Designing a minibinder against a bacterial transglycosylase SLT domain-containing protein

Target sequence: MPGSQFKDNGGSVKGHTYTNIYDRYFQVSALEFFYEILPWQWFKAQGIAESSLNPEAVSPVGAFGIMQLMPGTEMDMAKKLGTVPSPLPHTNIRFGIAYDRQCWNIWKKESGIERIRFMLGSYNAGPGHIIEAQKIAALANLPTDKWQSITMALPEVTGRHSKETIDYVARIERLYEQLTTREKTA

Starting binder, 70 residues: DDEAEEREFRRTARDPRRESFERIVSLYQLIQMAKERGGDEDLLEVAREASEELRGDNETLGRILRERLR

The two are predicted to dock like this:
Amino acid sequence: MPGSQFKDNGGSVKGHTYTNIYDRYFQVSALEFFYEILPWQWFKAQGIAESSLNPEAVSPVGAFGIMQLMPGTEMDMAKKLGTVPSPLPHTNIRFGIAYDRQCWNIWKKESGIERIRFMLGSYNAGPGHIIEAQKIAALANLPTDKWQSITMALPEVTGRHSKETIDYVARIERLYEQLTTREKTA
Amino acid sequence: DDEAEEREFRRTARDPRRESFERIVSLYQLIQMAKERGGDEDLLEVAREASEELRGDNETLGRILRERLR
Repeated sequence: MPGSQFKDNGGSVKGHTYTNIYDRYFQVSALEFFYEILPWQWFKAQGIAESSLNPEAVSPVGAFGIMQLMPGTEMDMAKKLGTVPSPLPHTNIRFGIAYDRQCWNIWKKESGIERIRFMLGSYNAGPGHIIEAQKIAALANLPTDKWQSITMALPEVTGRHSKETIDYVARIERLYEQLTTREKTA
Repeated sequence: DDEAEEREFRRTARDPRRESFERIVSLYQLIQMAKERGGDEDLLEVAREASEELRGDNETLGRILRERLR
């Protein structure tokens, strides 16, 4: 139960406040892999959705850290980047954003917010599943560069788990809006 | 506080005992602080020196940051 909210000392009682102690890692790794293509807050929003920014989070299937990396993905990114796996928050964030870039690179025909949605869906569901959903959308004569088409096809690929992926993408968009609106009012 | 953070970033960026990535993150912060201040000649000089000391380590980020320091 969230009894701790009741104990806050006036100056720290804020709803929807997210820690900023990892911000520099998101910023640097967004610069490394996306240069200035995407604002770094997209990746912080992702970290919030994945783990509430908990560097020690472990899922039932073994996804680890702020960005909830599966061990296989962690090893792949370590190899690609010429380094070793590490449980440190900055490594987890760096590898997560590197994996986002790998997903981003698949979707050459999609643009703007749609490309972001395809990237995030690929991160969550695996790019192979999103590719298959796109093929199904094409066969149904739906626009293949629109995430909405993917959401309509994805249940045929991943069954009831498609809802998780759809909700994941939508939640990250809401978090991104919150993060960038809060910065403007600050 | 801003002065305490700046002092820590100055120290970390040039500390050879720290991981390269930690040093690069500190270098990034020094550059951002200088930019937010509308330019800070002393801070930029420290950042340039740190960037040269980091050659060979994480060259993608290093090159990006050195370009921002030109």

The site is a mostly helical patch of the target: Arg24, Tyr25, Gln27, Val28, Ser29, Leu31, Glu32, His90 and Arg94, with Tyr35 in a loop. The binder faces it mainly with helices 2 and 4. All structures and effects on binding here are computed judgments from a model, not measurements. Each variant is made from the best design so far and compared with it, and every swap is in the binder.

What does Q29M do in helix 2?

Result: The variant is expected to be a stronger binder, and Met29 is carried forward. Both glutamine and methionine lie against the target's Arg24. The less polar methionine may better suit the hydrocarbon stem of that arginine.

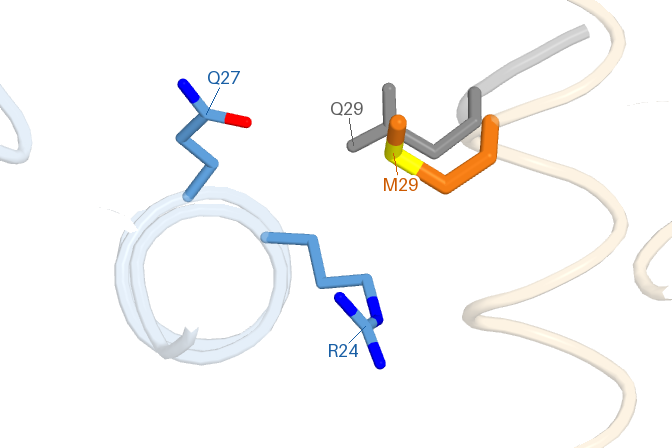
Q29M beside target Arg24 and Gln27, with the old side chain gray, the new one orange and target residues blue, as in all close-ups. Only one of the repeated predictions is pictured each time, with dashes for its possible hydrogen bonds; some don't hold up in repeat predictions, and the text doesn't count them.

How does T60V fare in helix 4?

Result: Predicted binding is about the same, so Thr60 stays. Threonine only grazes the target's Glu32 and Tyr35, and the similarly sized valine grazes just Glu32. The hydroxyl seems to matter little here.

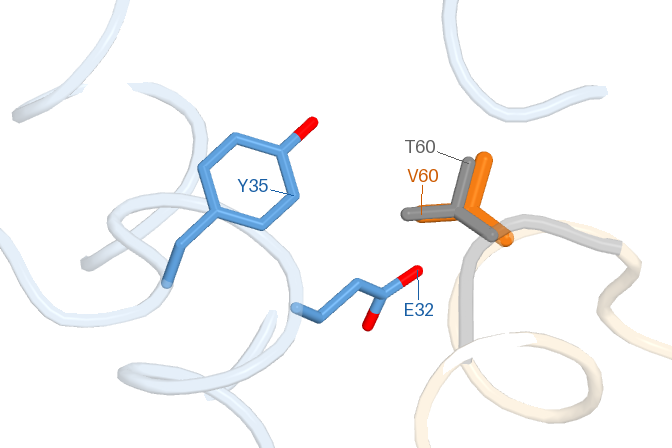
T60V with target Glu32 and Tyr35.

What about R68H, near the end of helix 4?

Result: A weaker binder is expected, and Arg68 stays. Arginine rests on the target's Leu31 and forms a salt bridge with its Glu36. Histidine, shorter and mostly uncharged, keeps neither contact, which probably accounts for the loss.

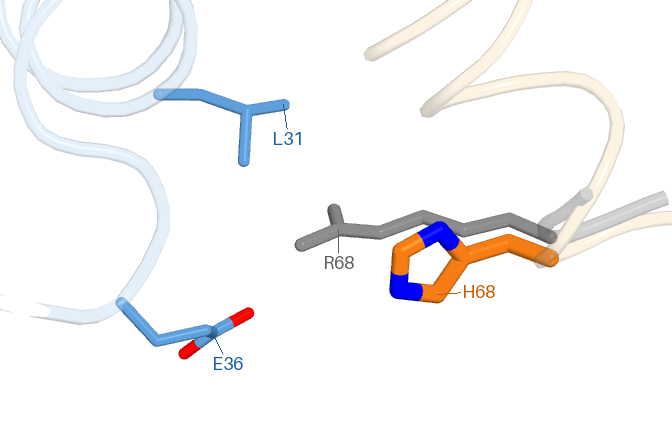
R68H with target Leu31 and Glu36.

What happens with E22D in helix 2?

Result: This variant is expected to bind more weakly and is set aside. Glu22 leans on the target's His90, while aspartate, one carbon shorter, makes no lasting contact. The hydrogen bond from the binder's Glu19 to that histidine also disappears, so the swap may unsettle its neighborhood.

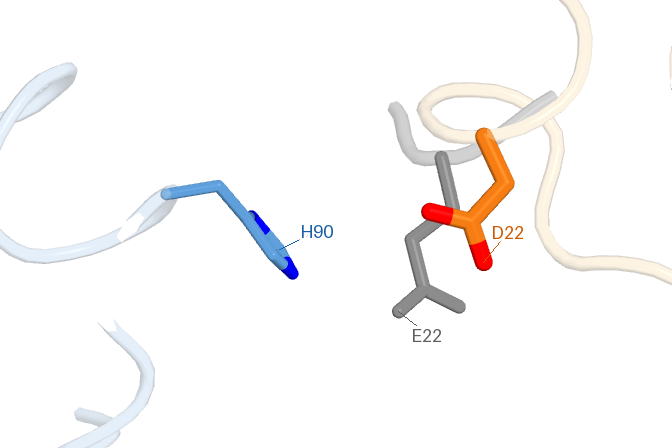
E22D with target His90.

How does Y28I, also in helix 2, compare?

Result: The prediction is for a much weaker binder, so Tyr28 remains. The tyrosine hydrogen-bonds to the target's Gln27 and covers both Gln27 and Val28. With isoleucine, the binder cannot be placed reliably. A short, branched side chain probably cannot replace the ring's reach and broad face.

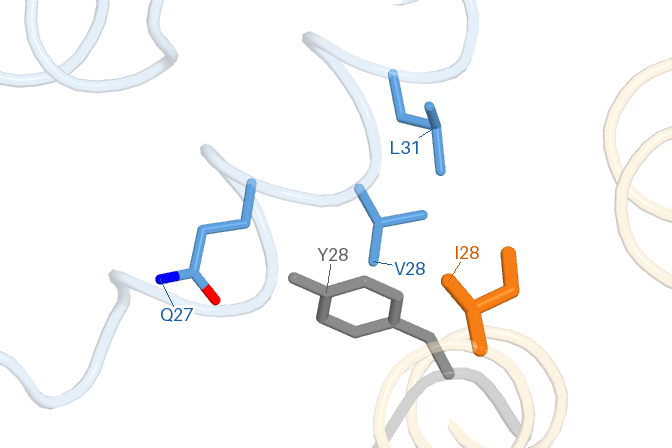
Y28I with target Gln27, Val28 and Leu31.

What does L61H do in helix 4?

Result: It is expected to make a far weaker binder and is dropped. Leu61 nestles among the target's Val28, Leu31 and Glu32, whereas the histidine variant has no dependable docked position. A flat, polar ring seems a poor match for this largely greasy spot.

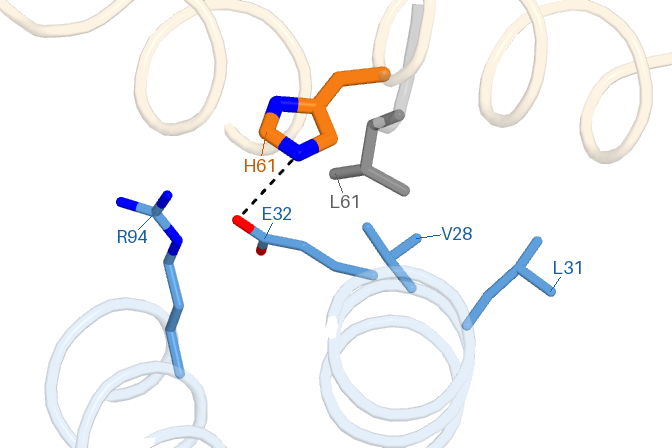
L61H with target Val28, Leu31, Glu32 and Arg94.

What follows from V25Y in helix 2?

Result: Much weaker binding is predicted, and Val25 is kept. Valine fits against the target's Arg24, Tyr25 and Val28. With tyrosine the complex becomes uncertain, plausibly because the ring is too large for that space.

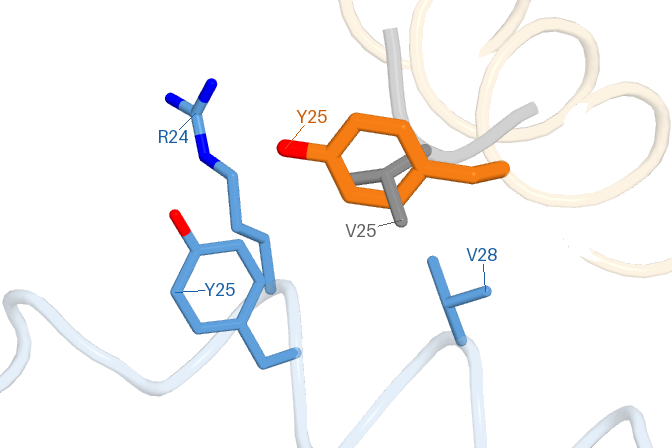
V25Y with target Arg24, Tyr25 and Val28.

How does E22Y fare in helix 2?

Result: The variant is expected to be a much weaker binder, so Glu22 stays. Like glutamate, tyrosine lies against the target's His90, and it even adds a hydrogen bond to it. These contacts do not explain the outcome, and they show that an extra bond is no guarantee of improvement.

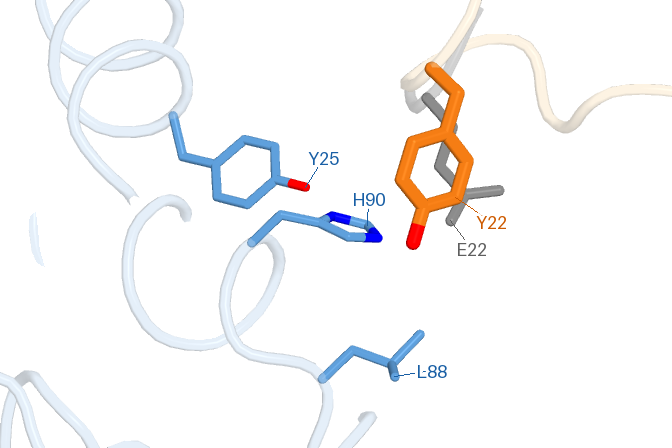
E22Y with target Tyr25, Leu88 and His90.

What about L65F in helix 4?

Result: A much stronger binder is expected, and Phe65 joins Met29 in the best design so far. Leucine and phenylalanine both just brush the target's Leu31, so the contacts leave the gain unexplained. The larger ring might steady the binder's own helices.

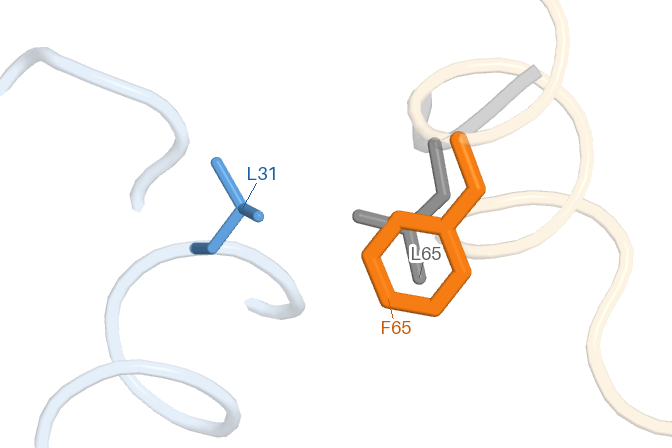
L65F with target Leu31.

What happens with I64Y, next door?

Result: This is expected to be a far weaker binder, and Ile64 is retained. Isoleucine touches the target's Leu31 and Tyr35. Tyrosine keeps Leu31 and hydrogen-bonds to the target's Glu36, but loses Tyr35. Elsewhere, the binder's Phe65 settles onto Leu31, while its Phe9, Glu19 and Leu61 lose their contacts with the target's Arg24, His90 and Val28, respectively. The bulky ring appears to shift the whole interface.

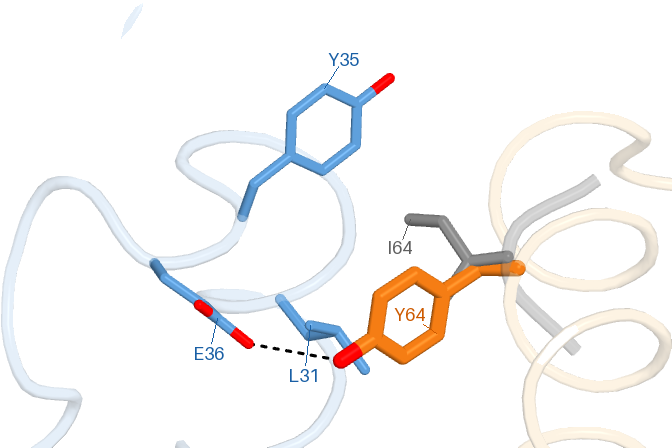
I64Y with target Leu31, Tyr35 and Glu36.

How does T60I compare in helix 4?

Result: No real change in binding is expected, so Thr60 stays. Threonine now rests on the target's Tyr35, and isoleucine reaches its Glu32 as well. Together with the valine variant, this suggests a tolerant position.

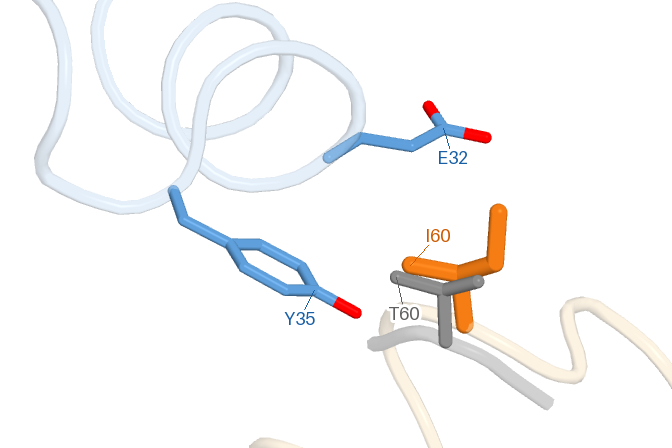
T60I with target Glu32 and Tyr35.

What does I64V do in the same helix?

Result: The variant is expected to be a weaker binder and is not kept. Valine meets the same target residues as isoleucine, Leu31 and Tyr35, but with one carbon fewer it may fill the space less well. Given the tyrosine result, size seems to matter in both directions.

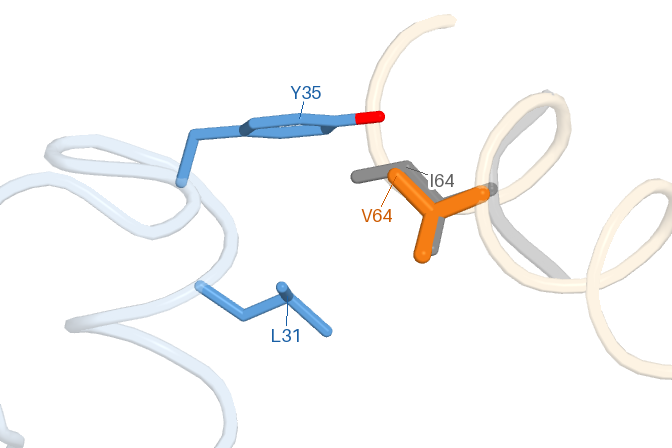
I64V with target Leu31 and Tyr35.

What follows from V25G in helix 2?

Result: Binding is predicted to be far weaker, so Val25 remains. Glycine has no side chain to offer the target's Arg24, Tyr25 and Val28, and no trustworthy complex emerges. It may also loosen the helix. With tyrosine faring badly too, the position seems to need a compact side chain.

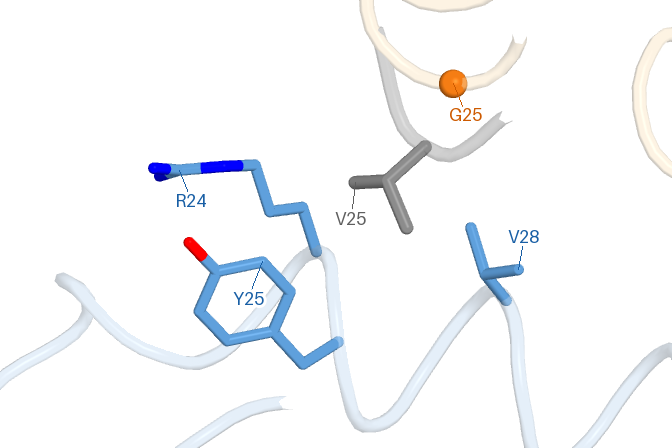
V25G with target Arg24, Tyr25 and Val28, the variant laid onto the earlier design's pose.

How does L61F fare in helix 4?

Result: A far weaker binder is expected, and Leu61 stays. Leucine's fit against the target's Val28, Leu31 and Glu32 gives way to an uncertain placement of the binder. Phenylalanine is nonpolar yet fares badly like histidine, so ring shape may be the shared problem, beyond polarity alone.

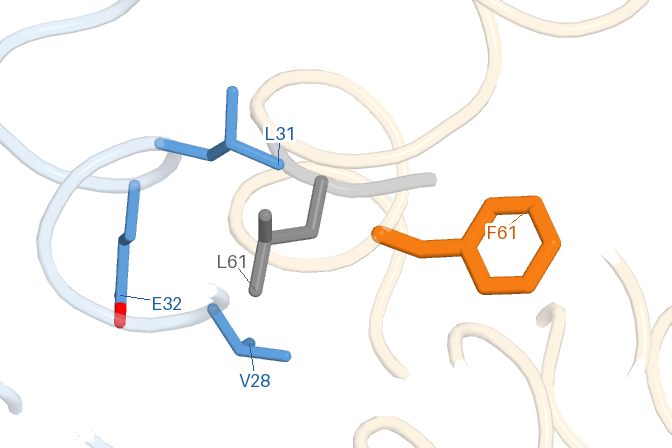
L61F with target Val28, Leu31 and Glu32.

What about F21G in helix 2?

Result: The swap is expected to give a much weaker binder and is dropped. Phe21 spans the target's Val28, His90 and Arg94, and with glycine the binder finds no reliable seat. The ring probably anchors this end of the interface, though glycine's flexibility could add to the loss.

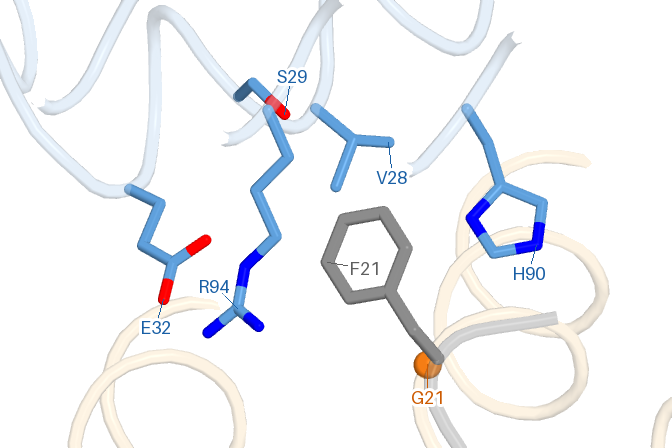
F21G with target Val28, Ser29, Glu32, His90 and Arg94, the variant laid onto the earlier design's pose.

What happens when E52R in helix 3 is combined with E59P, T60V and R68L in helix 4?

Result: The variant is expected to be a stronger binder, and all four swaps are carried forward. Binder positions 52 and 59 make no lasting target contact before or after. Position 60 trades the target's Tyr35 for Glu32. Arg68, by now touching only the target's Leu31, becomes a leucine that loses that contact. Proline often suits the start of a helix, and the binder's net charge becomes less negative, but no single swap can be credited. T60V alone made little difference earlier.

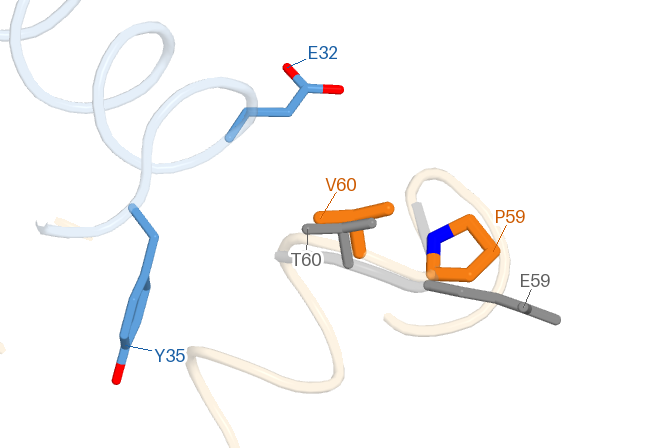
T60V and E59P with target Glu32 and Tyr35.

How does Y28V compare in helix 2?

Result: It is expected to be a much weaker binder, so Tyr28 stays. Tyrosine covers the target's Gln27, Val28 and Leu31. With valine, the binder docks differently, and this residue meets the target's Met152 instead. As with isoleucine, a small branched side chain seems unable to hold the original site.

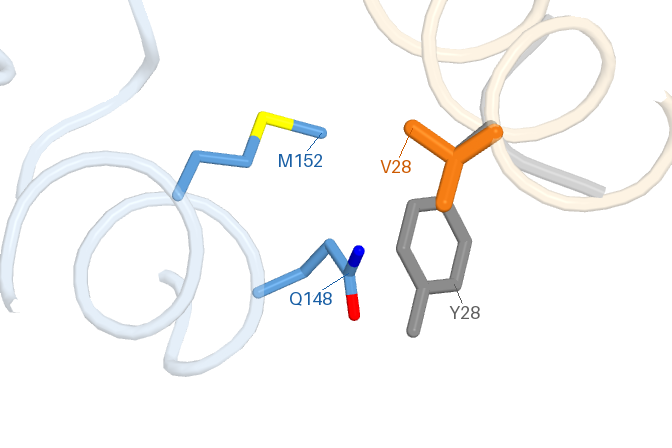
Y28V with target Gln148 and Met152, the earlier binder laid onto the variant's pose.

The best design overall carries Q29M, E52R, E59P, T60V, L65F and R68L. It is expected to be a much stronger binder than the starting design, and its interface is modelled with confidence.

Final sequence: DDEAEEREFRRTARDPRRESFERIVSLYMLIQMAKERGGDEDLLEVAREASRELRGDNPVLGRIFRELLR

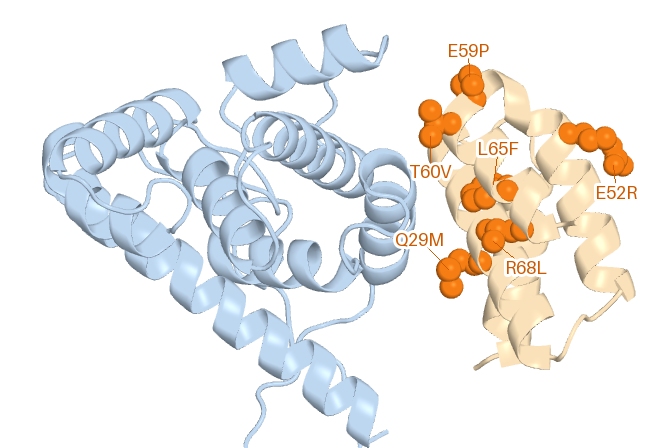
The whole final complex, with the target pale blue, the binder pale orange and side chains that differ from the start as orange spheres.

For this target, the predictions favor closely fitted, mostly nonpolar side chains around its Val28 and Leu31. On binder helix 2, that means aromatic rings at Phe21 and Tyr28 with a compact Val25 between them, plus Met29 against the target's Arg24. On helix 4, it means the branched Leu61 and Ile64, with phenylalanine preferred over leucine at 65. At the edges of the final model, the binder's Phe9 rests on the target's Arg24, while its Glu19 and Asn58 hydrogen-bond to the target's His90 and Glu32, respectively.

Binder position 60 accepts threonine, valine or isoleucine, and position 22 does best with glutamate among the residues tried. Arginine is favored over histidine at 68, yet is absent from the final design. The predictions argue against putting rings at 25, 61 or 64, shrinking 21, 25, 28 or 64, and trading a snug fit for one new hydrogen bond.